Design review of an antibody Fv against a bacterial PqqD family protein

The starting design is an antibody Fv that lays its heavy-chain CDR-H3 loop across the strands and helices of the target, a bacterial PqqD family protein.

Target: MLMLSSTVSIKHEEENYMLFDNSNGNIYKINEVSHKILSLCDGENSNENIILSLTNEFDVAKADVKKDFNDLIKILLNKQYIYDNDN

Starting design: VH: EVQLVESGGGVVQPGRSLRLSCAASGFTFSDYEMHWVRQAPGKGLEWVAVISWSGKNKYYADSVKGRFTISRDNSKSTLYLQMNNLRAEDTAVYYCAREYQSENFPSLDAFFVLEYWGQGTLVTVSS VL: QSVLTQPPSVSAAPGQKVTISCSGSSSNGRLKNVSWYQQLPGTAPKLLIYDDDERPSGIPDRFSGSKSGTSATLGITGLQTGDEADYYCGTHGGGFTRVVFGGGTKLTVL

Binder residues carry the prefix H: for the heavy chain or L: for the light chain, and target residues have none. Numbering is sequential along each chain. All structures and binding verdicts here are computed predictions, not measurements.

CDR-H3 runs from H:F105 and H:P106 on the target's helices to H:F111 on its strands, pairing backbones with K29 on the way. CDR-H2 gathers around E15, while the light chain meets the stretch from S23 to Y28 and reaches K79. Each trial mutates the template, meaning the best design so far, and is compared with it.

In trial 1, the sequence containing L:N33M and L:D51V is predicted to bind much more loosely. In the template, L:N33 in CDR-L1 hydrogen-bonds to N26 and the I27 backbone, while L:D51 in CDR-L2 hydrogen-bonds to Y28 and forms a salt bridge with K79. Neither hydrophobic side chain can supply those bonds, and the variant cannot be placed reliably on the target. Either mutation could be responsible.

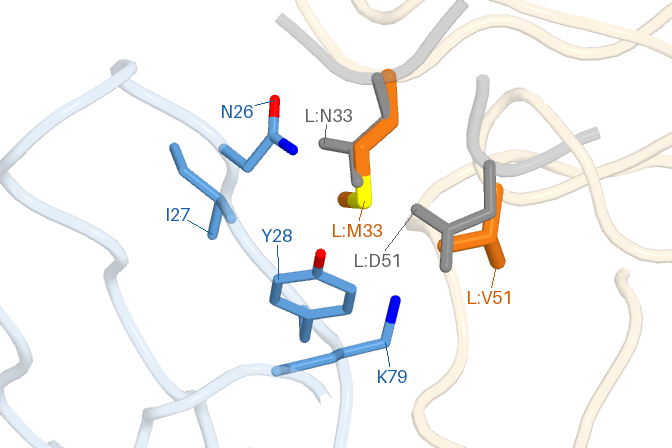
L:N33M and L:D51V near N26, I27, Y28 and K79, with old side chains gray, new ones orange and target residues blue. These views use one predicted model apiece and draw its polar contacts as dashes; a bond that most other predictions lack is treated as absent in the text.

Trial 2 sets H:S52Y with L:N33S against the template: much weaker predicted binding. In CDR-H2, tyrosine trades serine's hydrogen bond to E15 for one to N16 and rests against both residues. The shorter L:S33 only grazes N26 and Y28, losing asparagine's bonds, and H:F105 leaves F58 and V60. A new salt bridge from H:E33 to K29 evidently does not compensate.

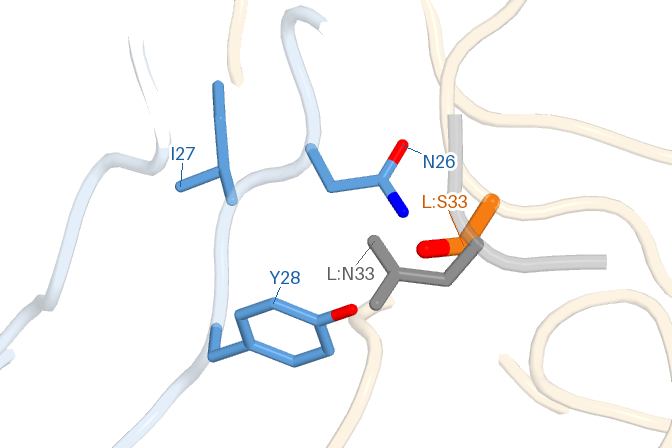
L:N33S with target residues N26, I27 and Y28.

Looking at H:F111E in trial 3, the predicted verdict is strongly unfavorable. The phenylalanine lies against M18, I27, Y28 and K29, and without it no dependable complex emerges. Glutamate might seem a partner for K29, but it probably strips cover from a largely hydrophobic patch and puts a charge there instead.

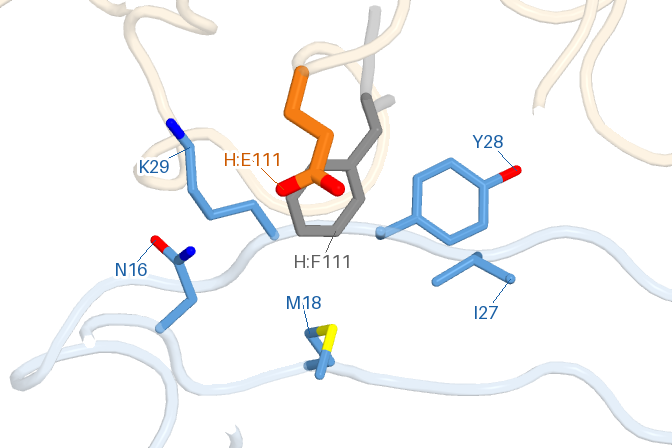
H:F111E laid onto the template's pose, with N16, M18, I27, Y28 and K29.

In trial 4, the sequence containing H:S107Y and H:L108E is expected to bind far more loosely. H:S107 hydrogen-bonds to N31 and S34, and H:L108 nestles among L19, Y28, I30 and K79. The variant's placement is too uncertain to read. Tyrosine may crowd the serine's site, and glutamate may be costly to bury, but the pair cannot be separated.

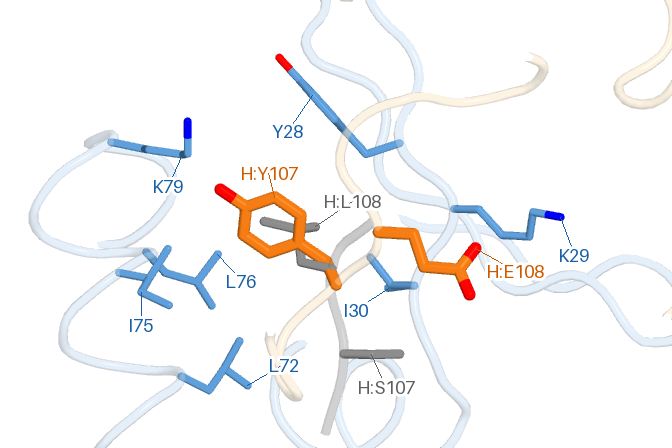
H:S107Y and H:L108E with Y28, K29, I30, L72, I75, L76 and K79.

Trial 5 compares H:A110S with the template: much weaker in the prediction. Alanine's methyl group sits against Y28, whereas serine only brushes I27 and Y28. Further along the loop, H:F105 loses F58, V60 and its backbone bond to N31. The added hydroxyl seems to suit this snug spot poorly, and may unsettle the whole loop.

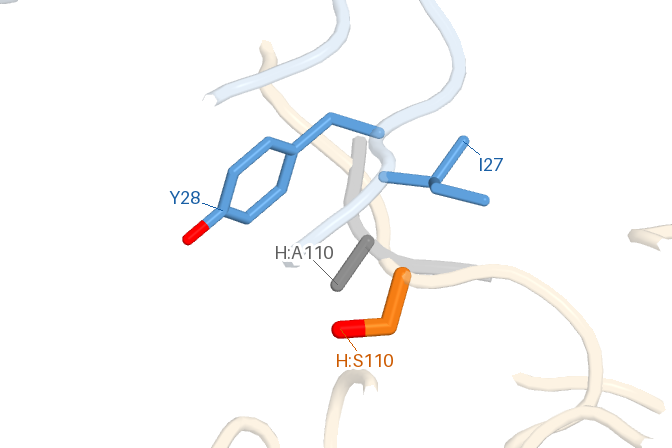
H:A110S with target residues I27 and Y28.

Looking at H:E103Q in trial 6, the computed verdict is strongly favorable. Neither side chain at this CDR-H3 position keeps hold of the target, and H:L108 even loses touch with L19, so the contacts do not explain the gain. Removing a negative charge may ease repulsion from a target that is acidic overall, or may help the loop settle. This variant becomes the template.

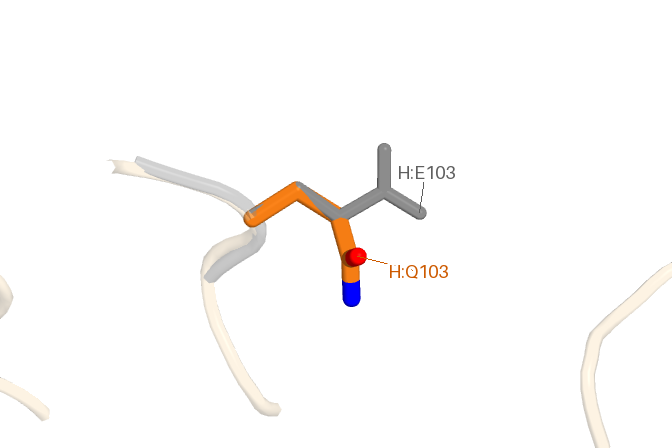
H:E103Q, with no target residue close enough to be drawn.

In trial 7, the sequence containing L:L31A is predicted to bind about as tightly as the template. This CDR-L1 leucine only skims N24 and N26, and alanine still skims N26, so the larger side chain apparently adds little. The mutation is not kept.

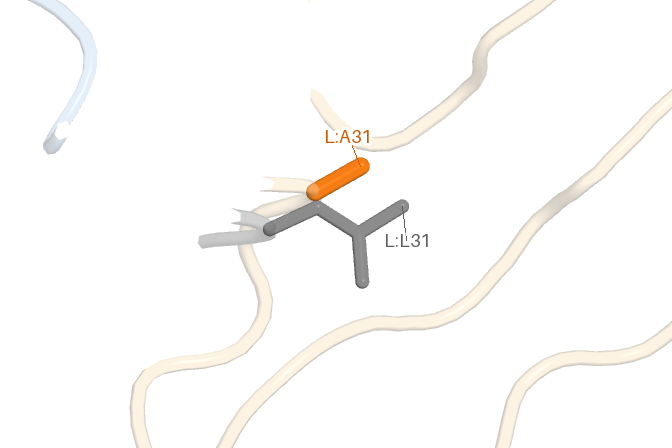
L:L31A, with no target residue near enough to be shown.

Trial 8 tests H:L108F with L:D51Q against the template: much weaker modelled binding. Phenylalanine keeps leucine's partners and also reaches L72, I75, L76 and Y81, but H:A110 and H:F111 both lose Y28. L:Q51 retains the hydrogen bond to Y28 and gives up the salt bridge with K79. The ring may wedge its neighbors away, the lost charge may matter, or both. Touching more of the target does not guarantee a better prediction.

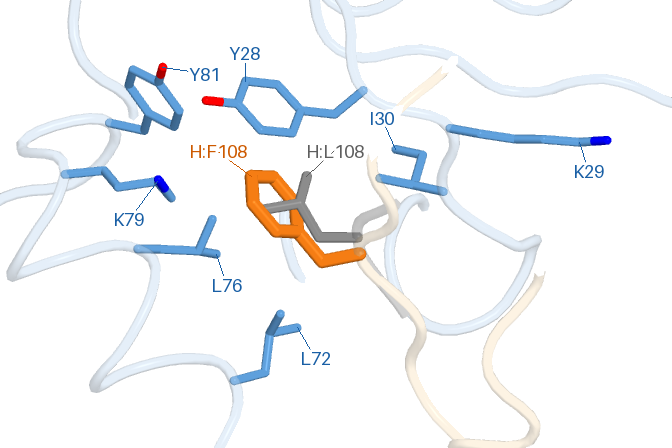
H:L108F with Y28, K29, I30, L72, L76, K79 and Y81.

Looking at L:D52S in trial 9, the predicted verdict is neutral. The CDR-L2 aspartate's hydrogen bond to N26 disappears, while framework residue L:K67 gains one to the N24 backbone. The lost bond appears dispensable, perhaps because N26 has other partners. The template stands.

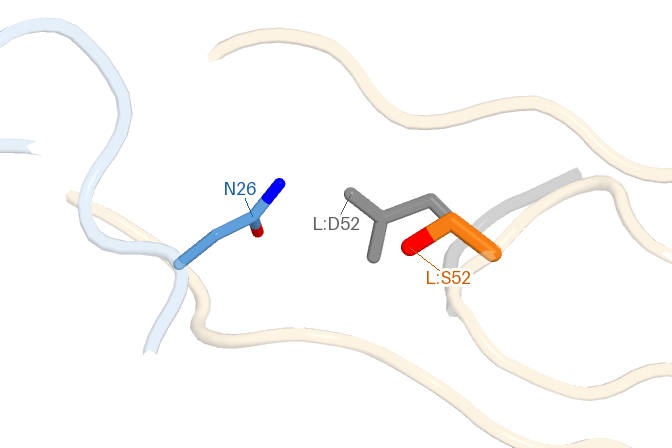
L:D52S with target residue N26.

In trial 10, the sequence containing H:P106K is predicted to bind much more loosely. Proline fits against V33, S34, I37, D68 and L72 on the helices. Lysine lies along D68 and D71 instead, forming a salt bridge with D68 but approaching the like charge of the target's K67. H:F105 again loses F58 and V60. The salt bridge seems a poor exchange for the hydrophobic fit.

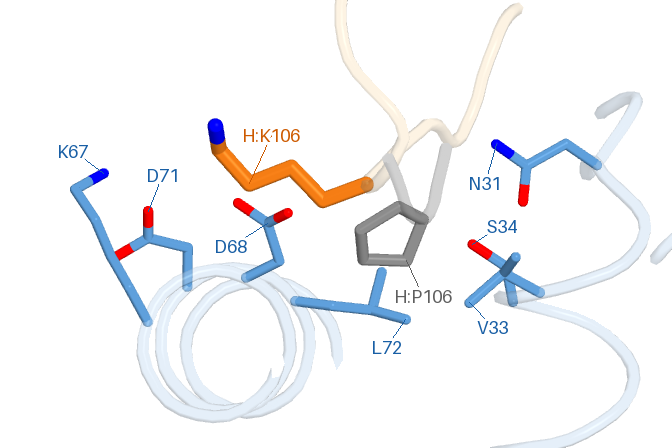
H:P106K with N31, V33, S34, K67, D68, D71 and L72.

Trial 11 sets H:P106A with H:L108I against the template: stronger predicted binding. Alanine touches less than proline but keeps V33 and L72. Isoleucine holds Y28 and I30 and exchanges K79 for L72 and Y81, while H:F105 gains V65. These compact nonpolar side chains plausibly let the loop seat better, though neither can be credited alone. Both join H:E103Q in the template.

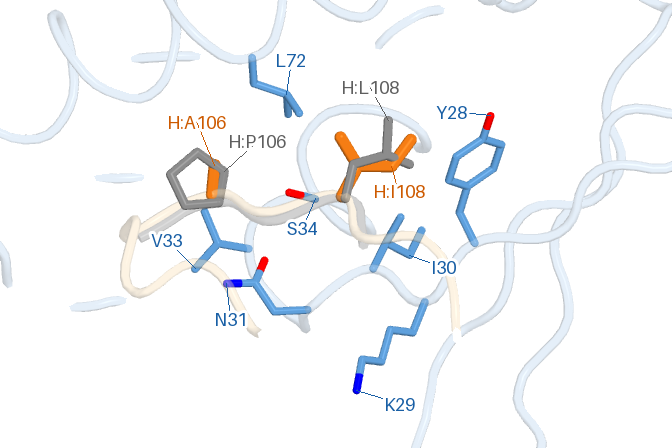
H:L108I and H:P106A with Y28, K29, I30, N31, V33, S34 and L72.

Looking at H:S54D with L:K32G in trial 12, the computed verdict is neutral. Aspartate replaces a hydrogen bond to E15 with a nearby like charge, and glycine gives up lysine's contact with I27. In CDR-L3, L:H92 gains a bond to the G25 backbone and L:F96 meets M18, which may offset those losses. Neither mutation is kept.

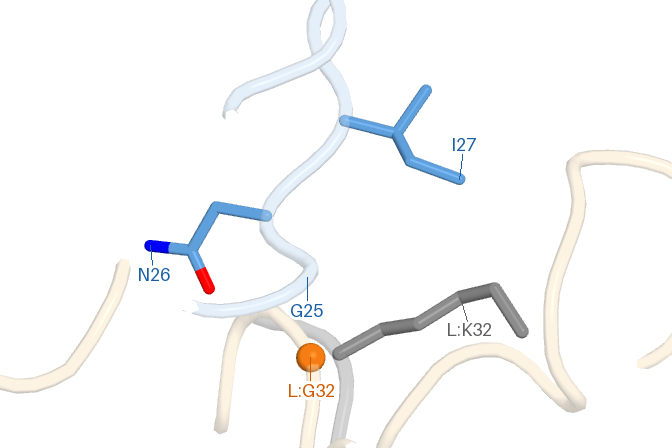
L:K32G with target residues G25, N26 and I27.

In trial 13, the sequence containing H:S107M and L:N33K is expected to bind far more loosely. Methionine keeps the backbone bond to S34 but loses serine's hydrogen bonds to N31. Lysine stays on N26, drops the bond to the I27 backbone and brings a positive charge near K79. The binder shifts on the target, and either disruption could account for the decline.

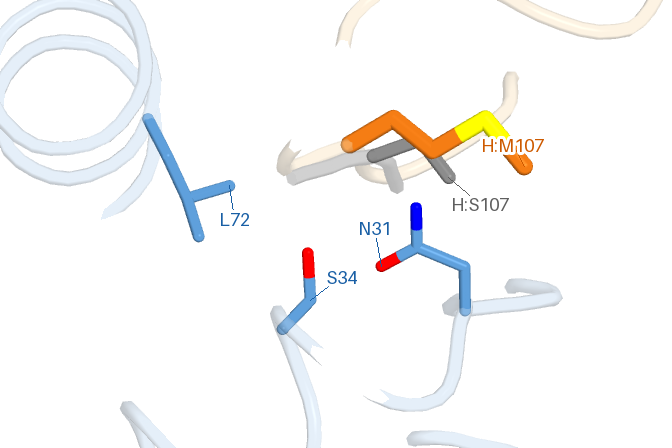
H:S107M with target residues N31, S34 and L72.

Trial 14 compares H:N57R with the template: equivalent predicted binding. Arginine replaces asparagine's hydrogen bond to E15 with salt bridges to E14 and E15, while H:S52 loses E15 and L:H92 loses I27. The gains and losses may cancel, and the template stays.

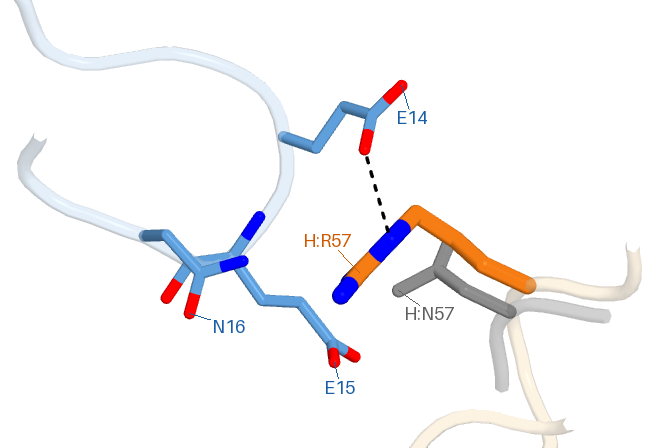
H:N57R with target residues E14, E15 and N16.

Looking at H:Y59R in trial 15, the predicted verdict is neutral. The template's CDR-H2 tyrosine hydrogen-bonds to E14, and arginine makes a salt bridge there instead, as L:F96 picks up E13 and M18. Water may compete for these loop glutamates, leaving little benefit in a charge pair. The mutation is not kept.

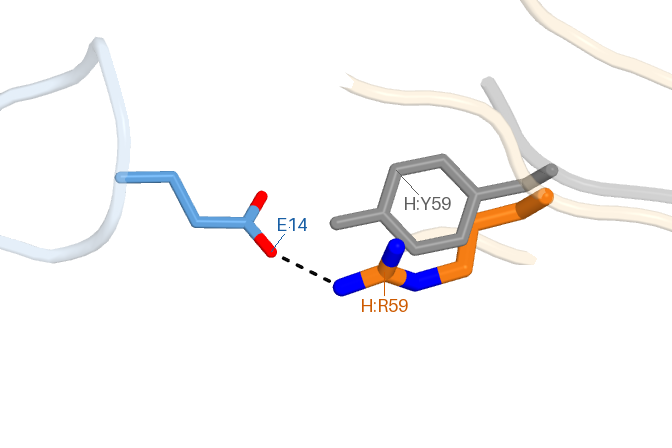
H:Y59R with target residue E14.

The best design is the trial 11 variant, carrying H:E103Q, H:P106A and H:L108I. It has a confidently modelled interface and is predicted to bind far better than the start.

Final design: VH: EVQLVESGGGVVQPGRSLRLSCAASGFTFSDYEMHWVRQAPGKGLEWVAVISWSGKNKYYADSVKGRFTISRDNSKSTLYLQMNNLRAEDTAVYYCAREYQSQNFASIDAFFVLEYWGQGTLVTVSS VL: QSVLTQPPSVSAAPGQKVTISCSGSSSNGRLKNVSWYQQLPGTAPKLLIYDDDERPSGIPDRFSGSKSGTSATLGITGLQTGDEADYYCGTHGGGFTRVVFGGGTKLTVL

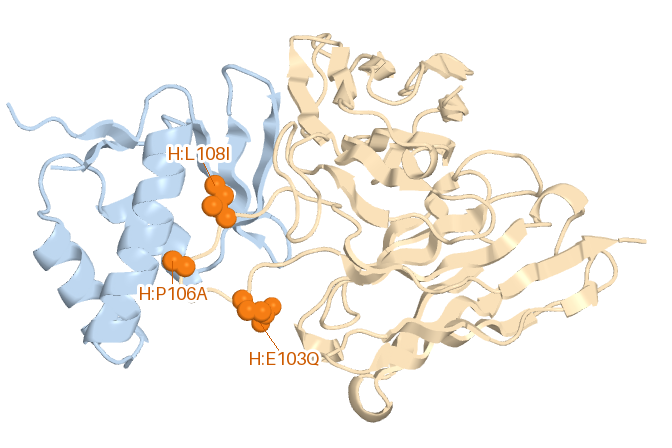
The final complex, with the target pale blue, the binder pale orange and side chains that differ from the start as orange spheres.

The predictions favor a closely fitted, mostly nonpolar CDR-H3. That means phenylalanine at H:105 against V33, F58, V60 and V65, a small nonpolar residue at H:106, isoleucine at H:108 against Y28, I30, L72 and Y81, alanine at H:110, and phenylalanine at H:111 over M18 and I27. H:105 is never mutated, so its role is inferred from contacts. Backbone pairing between H:D109 and K29 runs through the middle of this fit, and glutamine is preferred to glutamate at H:103.

The predictions also favor keeping H:S107 for N31 and S34, L:N33 for N26 and I27, and L:D51 for Y28 and K79, although these are only ever changed alongside another mutation. L:31, L:52 and the CDR-H2 contacts with E14 and E15 look more tolerant, and added salt bridges to those glutamates bring no predicted gain. The changes to avoid are charge at H:106 or H:111, a hydroxyl at H:110 and, less certainly, charge or extra bulk at H:108.